# Tuning a helical minibinder against a putative pre-16S rRNA nuclease

A tryptophan on one of the target's helices lies beside a patch of strands, offering a binder a broad hydrophobic surface with arginines and glutamates around it. The target is a putative pre-16S rRNA nuclease from Pseudomonadota, and the binder is a helical miniprotein of 69 residues. Every structure and binding outcome described here is a computational prediction, and none comes from an experiment.

Target sequence: MSGPRLLLGFDYGTRQIGVAVGQAITGQARELCVLKAQNGVPDWSRVEQLVKEWRPDAMVVGLPLNMDGTPSEMSERAERFARRLHGRFGLPVHTHDERLTTFEAKGYRLAQGQRDGYRRRPVDALAAALLLEGWLAERPAG

Starting binder: SRARREEDDRFARETSQRLLDIARASGNPELVREARRRLDEAALIGDAGARDRVIFGVARDLSEAIDAQ

Structure prediction before any mutation:
């Protein structure tokens, strides 16, 4: 069997965590929701509901590295969140450097959604979809 | 909202078409028939989340079937 087929993606933050779902065969993702978090800790029962509903094969967490590629405080928290996801669900959890494919595109697509009256669209969930699509696009075929 | 619903509908149509193209490329007419049936049924679902779950299920099953060929 080749790599994961269905994945959840996370745009991690200490107050809000955006969630998306994506599929490898099409390379497409879409936003699902935004989880509230307190000091970086979401309601894990809500995360469990998403895993039960979607049954992902793997997960991706975005890493907001500094522009020079060094770890930031938030990227270190995101890596800890990825380890907690793996520990709780036993699924492979990948990280995705948000500078590589998505940062400028992320900003452009988010701004375009706001300009088009898409103001109520959960920005963090859209960001999760964009980073997940970026990870999928950079994977080798097969 | 109306803008969100329109984007949801566009995503479902585009993803469904891509899945049908992939099924057709597999060379297995049974995969095409099954995907088409499920995607047509999904298109009738009004709730975007429920519709997406069906579409993503088709994608997963198609991926598994192609890998097994």
């Amino acid at each position: 069997m080749s790599g994961p087929r269905l994945l959840l993606g996370f745009d991690y933050g200490t107050r809000q965590i955006g969630v998306a779902v994506g599929q490898a065969i099409t390379g497409q993702a879409r936003e699902l929701c935004v989880l509230k978090a307190q000091n970086g800790v979401p309601d894990w029962s809500r995360v469990e509901q998403l895993v039960k509903e979607w049954r992902p094969d793997a997960m991706v967490v975005g890493l907001p590295l500094n522009m020079d590629g060094t770890p930031s405080e938030m990227s270190e928290r995101a890596e800890r969140f990825a380890r907690r996801l793996h520990g709780r669900f036993g699924l492979p959890v990948h990280t995705h450097d948000e500078r590589l494919t998505t940062f400028e595109a992320k900003g452009y697509r988010l701004a375009q959604g706001q300009r088009d009256g898409y103001r109520r669209r959960p920005v963090d969930a859209l960001a999760a979809a964009l980073l997940l699509e970026g990870w999928l696009a950079e994977r080798p075929a097969g | 909202s109306r803008a969100r619903r329109e984007e949801d509908d566009r995503f479902a149509r585009e993803t469904s078409q891509r899945l049908l193209d992939i099924a057709r490329a597999s060379g297995n007419p049974e995969l095409v028939r099954e995907a088409r049936r499920r995607l047509d049924e999904a298109a009738l679902i009004g709730d975007a989340g429920a519709r997406d779950r069906v579409i993503f299920g088709v994608a997963r099953d198609l991926s598994e079937a192609i890998d097994a060929q």

The binder meets the target with helices 1 and 3. On helix 3, F56 rests against that tryptophan, target W54, and the neighbouring strands. Binder D8 and D52 form salt bridges with target R30, while binder L19, I22 and L62 cover the target's I25–T26 loop. Each mutant is made from the template, meaning the best design so far.

## E7I/R60K

E7I/R60K ranks lower than the starting design. Binder R60 hydrogen-bonds to the backbone of target W54 and R55. Lysine gives up those bonds, instead lying against target R5 and pairing with target D57. Binder E7 only grazes target R121, and isoleucine finds no stable partner, so the loss of arginine's forked hydrogen-bonding group is the likelier cause.

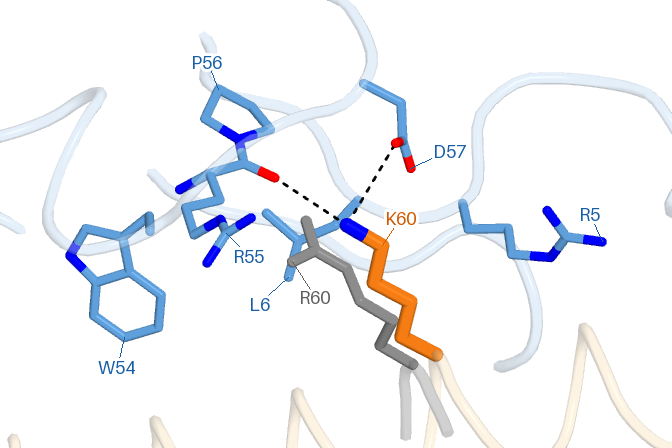
R60K near target R5, W54, R55 and D57, with the old side chain in gray, the new one in orange and target residues in blue. These views use one predicted model apiece and draw its polar contacts as dashes; only those that persist from model to model count as bonds in the text.

## R4E/E7N/R53N

R4E/E7N/R53N scores far below the template. Reversing the charge at binder position 4 removes a salt bridge to target E31, leaving the glutamate against target R120. Binder N53 touches target W54 and bonds to the backbone of target E53, but cannot pair with its charge. Binder N7 merely brushes target D116. The lost salt bridges probably outweigh a new one between binder D8 and target R121.

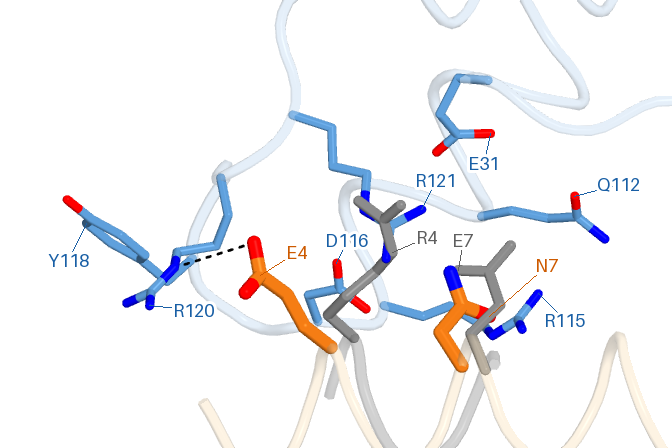
R4E and E7N with target E31, D116, R120 and R121.

## R4E/I22M/F56L

With R4E/I22M/F56L, the modelled interface deteriorates sharply, and the binder cannot be placed reliably. In the template, F56 touches target L6, V21, G22, Q23 and W54, a surface that the smaller leucine may fail to cover. The mutant also alters the partners of target E31 and I25, so the blame cannot be assigned to one replacement.

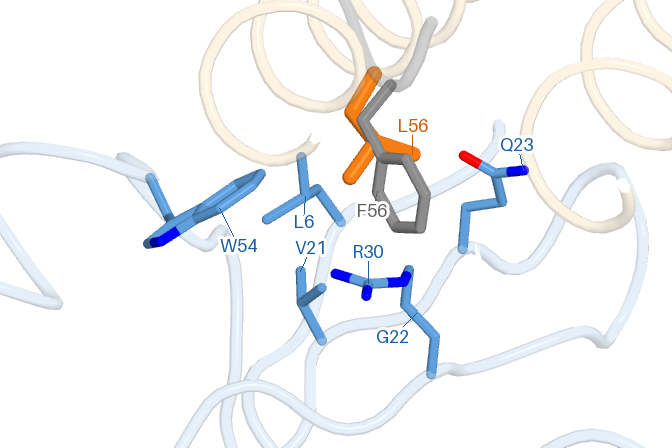
F56L among target L6, V21, G22, Q23 and W54.

## L19F/I22A

L19F/I22A comes out ahead in the prediction and becomes the template. Binder L19 touches only target T26, whereas phenylalanine spreads across target Q23, I25 and T26. Binder A22 largely withdraws from target I25, and the smaller residue may make room for the ring a helical turn away. The gain comes despite helix 1 losing its contact with target A29 and the hydrogen bonds from binder T15 and R18 to target Q28 and T26, respectively.

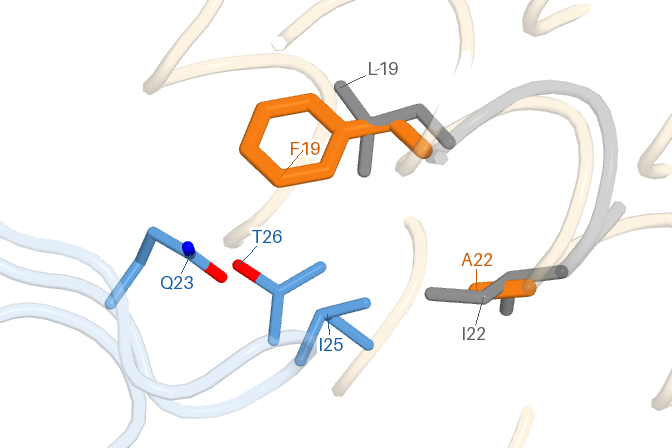
L19F and I22A beside target Q23, I25 and T26.

## F19I/N28D/L62V

F19I/N28D/L62V is predicted to impair binding. The short, branched isoleucine scarcely reaches target T26, which suggests that it covers the loop poorly. Binder V62 still meets target I25, although neighbouring S63 no longer does, and binder position 28 sits in a loop with no lasting target contact. The helix 1 contacts lost with L19F/I22A return, but do not rescue the mutant.

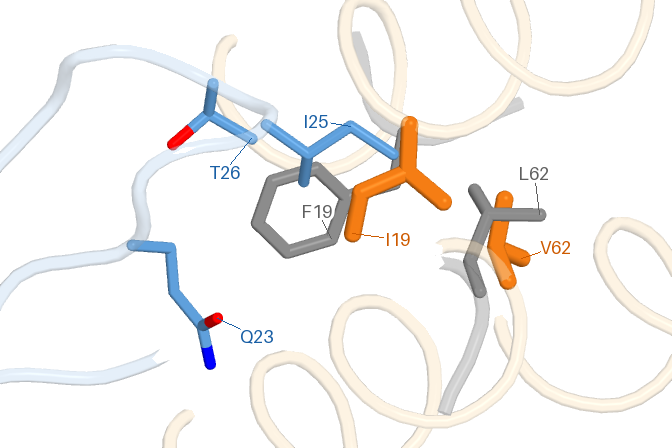
F19I and L62V with target Q23, I25 and T26.

## D52H/R53Y/E64D

D52H/R53Y/E64D ranks far lower and yields no trustworthy bound structure. In the template's helix 3, D52 pairs with target R30, R53 lies along target E53 and W54, and E64 touches target R5. Removing charges that complement their target neighbours is a plausible cause, though only the old contacts support this reading.

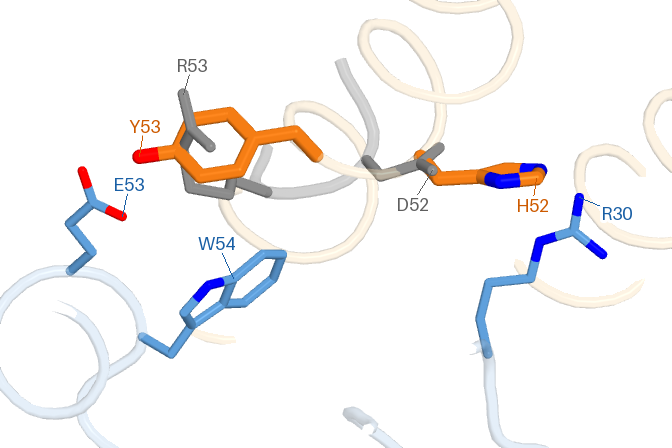
R53Y and D52H near target R30, E53 and W54.

## D8S/F19H/D67L

D8S/F19H/D67L falls far behind in the prediction, with its placement on the target uncertain. Binder D8 and D67 form salt bridges with target R30 and R5, which neither serine nor leucine can do. Histidine also brings a more polar ring to the position facing target I25. Any of these changes could contribute.

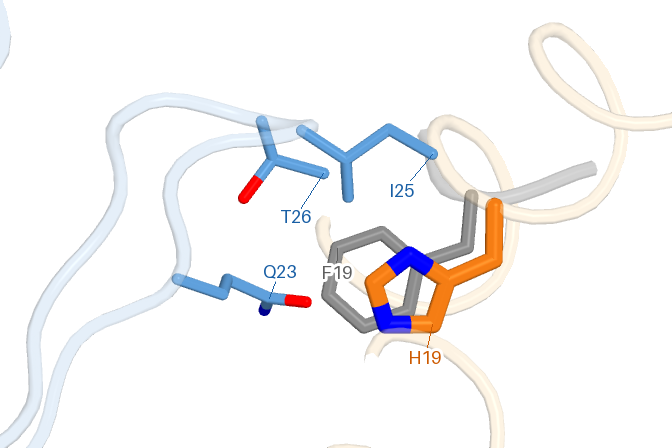
F19H beside target Q23, I25 and T26.

## A59R/S63G/D67N

A59R/S63G/D67N scores far below the template, and no dependable complex emerges. Binder A59 sits against target Q23, where arginine may be too bulky. Glycine removes the side chain that touches target R5 and I25, and tends to destabilize helices. Asparagine lacks the charge with which binder D67 pairs with target R5.

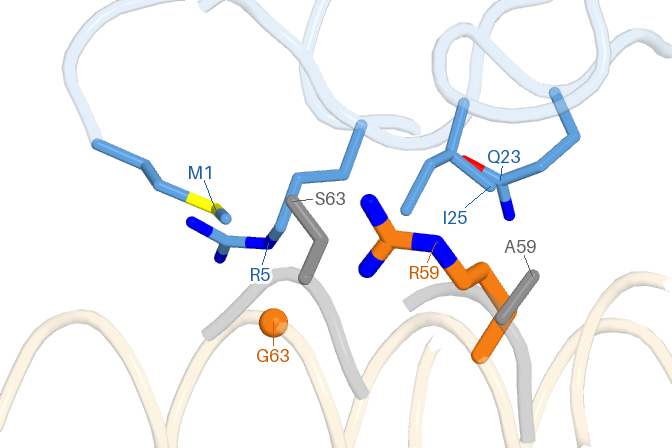
A59R and S63G with target M1, R5, Q23 and I25.

## F11A/T15N/R53M

F11A/T15N/R53M is predicted to impair binding severely, leaving the binder's position unresolved. Alanine removes the ring that rests on target R30, and methionine removes the positive charge beside target E53 and W54. Binder T15 has no persistent contact in this template, so the contacts say little about its replacement.

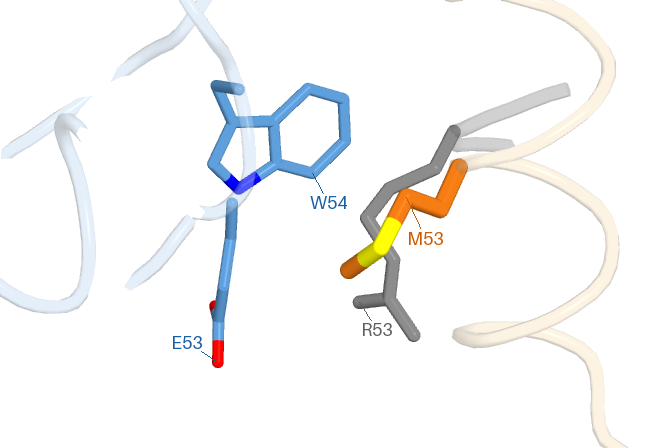
R53M next to target E53 and W54.

## E7Y/F11L/F19M

The modelled interface deteriorates greatly with E7Y/F11L/F19M. Flexible methionine only skims target Q23, I25 and T26, where the phenylalanine ring sits closely. Binder L11 stays on target R30, Y7 reaches target Q112, and T15 regains its bond to target Q28. Looser packing at the loop may contribute, but the contacts do not fully explain so large a drop.

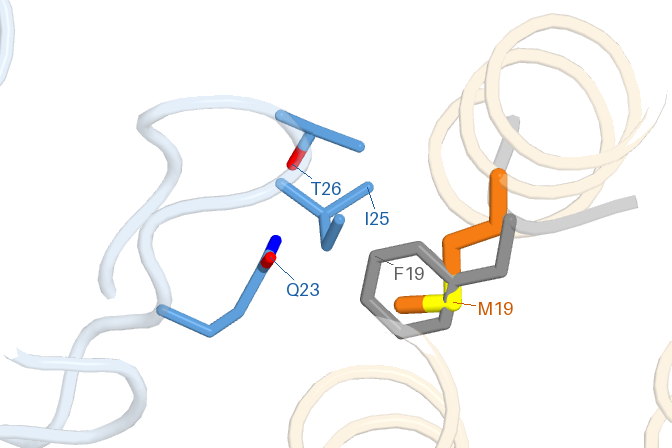
F19M with target Q23, I25 and T26.

## F11Y/R60Q/L62S

F11Y/R60Q/L62S ranks far lower, without a reliable binding geometry. Binder R60 lies against target R5 and L6 and bonds to the backbone of target W54, a reach that glutamine may lack. Serine takes hydrophobic surface away from target I25, while tyrosine adds a hydroxyl near target R30. Their separate effects are unknown.

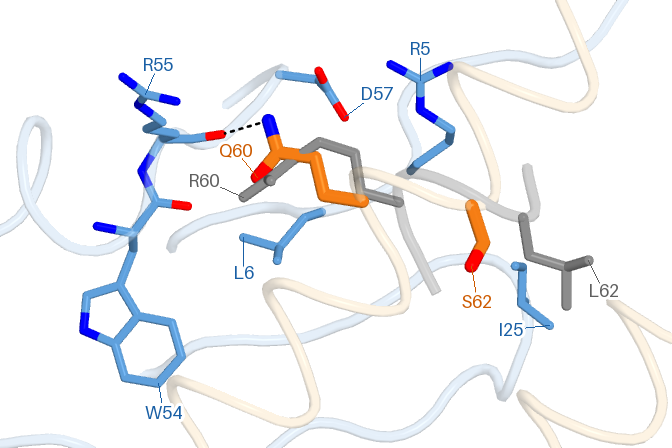
R60Q and L62S near target R5, L6, I25 and W54.

## D8R/R18K

D8R/R18K comes out behind in the prediction. Binder position 8 goes from a salt bridge with target R30 to a positive charge close to it. Binder K18 preserves a hydrogen bond to target Q28 and touches target T26, so repulsion is the simpler explanation, although binder S63 also slips off target I25.

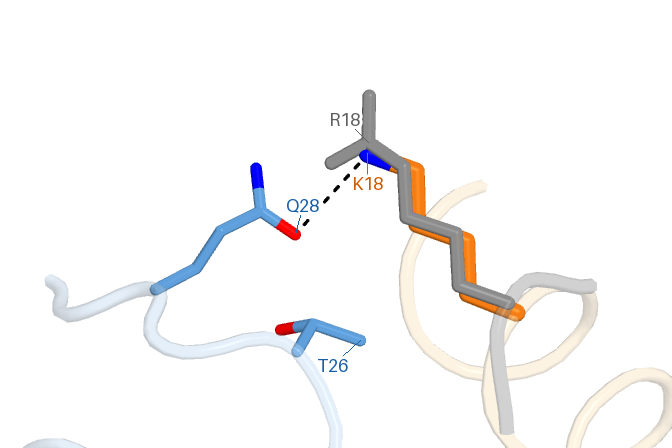
R18K beside target T26 and Q28.

## D8S/F11M/A59K

D8S/F11M/A59K scores far below the template and has no well-defined bound arrangement. Target R30 loses both the charge of binder D8 and the ring of binder F11. At binder position 59, lysine may crowd target Q23, as suggested earlier for arginine.

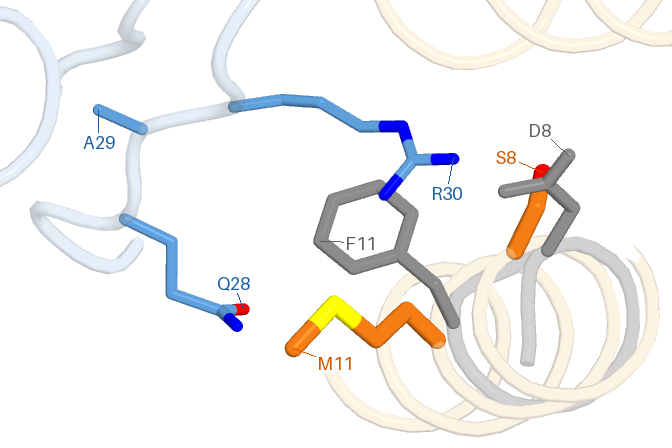
F11M and D8S near target Q28, A29 and R30, with the mutant laid onto the template's pose.

## D8E/R18Q/G49R

D8E/R18Q/G49R is predicted to improve binding, and all three replacements pass into the template. Binder G49 makes no stable contact, but arginine reaches from helix 3 to lie against target L32, bond to its backbone and pair with target E53. Binder Q18 trades target Q28 for T26, and E8 only grazes target R30. The new arginine contacts plausibly outweigh the lost salt bridge, though no mutant tests G49R alone.

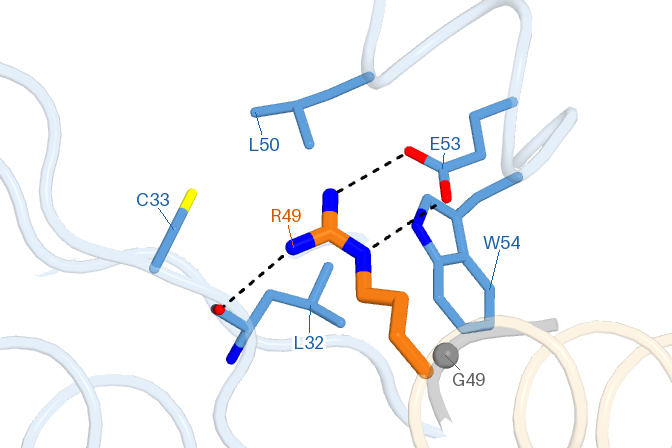
G49R among target L32, L50, E53 and W54.

## R60M/L62F

R60M/L62F ranks far lower than the new template. Methionine touches target R5, L6 and D57, but its side chain cannot donate arginine's hydrogen bond to the backbone of target R55. Binder F62, despite its size, loses leucine's contact with target I25. Binder F19 and A59 also part from target Q23, suggesting a disturbance beyond the replaced residues.

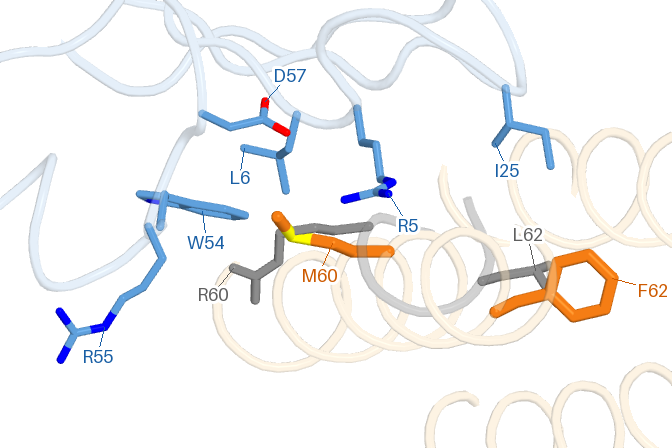
R60M and L62F with target R5, L6, I25, R55 and D57.

## F56M/E64D

With F56M/E64D, the modelled interface deteriorates steeply. Methionine keeps contact with target L6, Q23 and W54 but misses target V21 and G22. Glycine has no side chain, so its stretch of strand may be best covered by a flat ring. Binder D64 gains a salt bridge with target R5, making F56M the likelier cause.

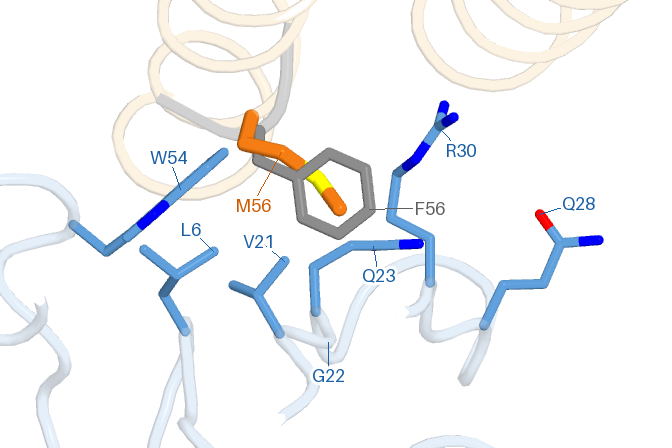
F56M among target L6, V21, G22, Q23 and W54.

## E8D/F11Q/F19L

E8D/F11Q/F19L scores above the template and takes its place. Binder Q11 still lies against target R30 and adds a backbone hydrogen bond with it. Binder T15 now bonds to target Q28 and R30, and binder D52 settles against that arginine. The other replacements restore starting residues: D8 has no lasting contact, and L19 covers target I25 and T26 while leaving Q23. The polar network around target R30 is a reasonable explanation for the gain.

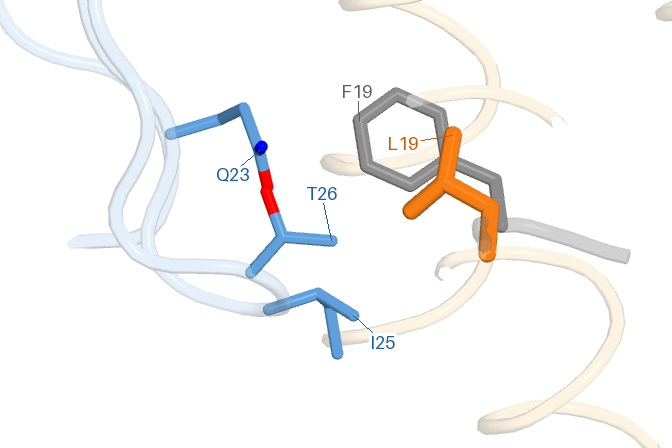
F19L beside target Q23, I25 and T26.

## F56Y/A59G/D67M

F56Y/A59G/D67M comes out far behind in the prediction. Tyrosine stays on target V21, G22 and Q23, but touches target L6 and W54 where this template's phenylalanine touches target A29 and R30. Binder G59 only brushes target Q23 and I25, and M67 keeps target M1 but loses the salt bridge to target R5. Binder R49 and R60 lose contacts too, so the added hydroxyl cannot be singled out.

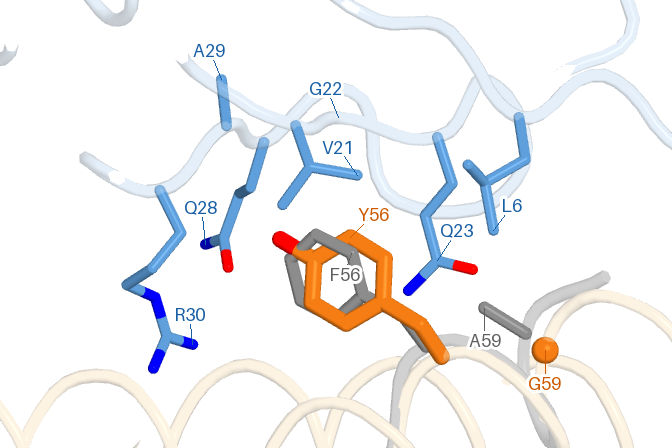
F56Y and A59G with target L6, V21, G22, Q23, A29 and R30.

## The resulting binder

The best design is the template produced by E8D/F11Q/F19L. It ranks far higher than the start, its interface is predicted with confidence, and its net replacements are F11Q/R18Q/I22A/G49R.

Final binder: SRARREEDDRQARETSQQLLDAARASGNPELVREARRRLDEAALIGDARARDRVIFGVARDLSEAIDAQ

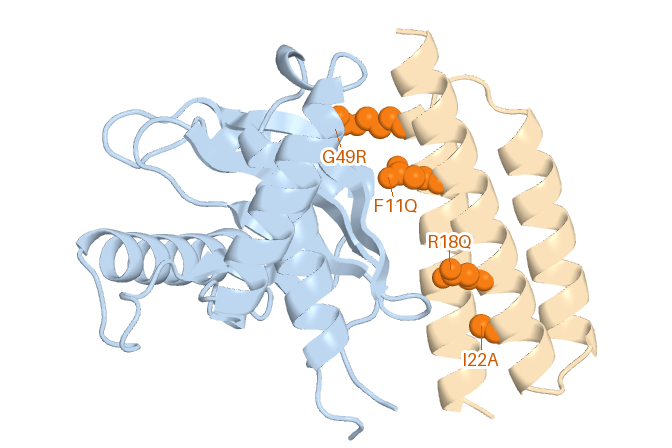
The final complex, with the target in pale blue, the binder in pale orange and side chains that differ from the start as orange spheres.

## What this target wants from a binder

Every mutant combines replacements, so preferences at single positions remain inferences. At the centre, the predictions favor binder F56 over the target's V21–Q23 strand, with a small A59 beside it. Mutants carrying leucine, methionine or tyrosine at 56, or glycine or a long basic residue at 59, all rank far lower.

Around that centre, the predictions favor complementary charges: binder R4 for target E31, binder R49 and R53 for target E53, binder D52 for target R30, and binder D67 for target R5. Arginine also suits binder position 60, where it bonds to the target backbone. On helix 1, Q11 and T15 provide hydrogen bonds around target R30.

For the target's I25–T26 loop, the favored designs carry leucine or phenylalanine at binder position 19, with A22 and L62 nearby and S63 spanning target I25 and R5. The predictions argue against thinning this packing, putting a positive charge at binder position 8, replacing R60, or neutralizing the charged partners along helix 3.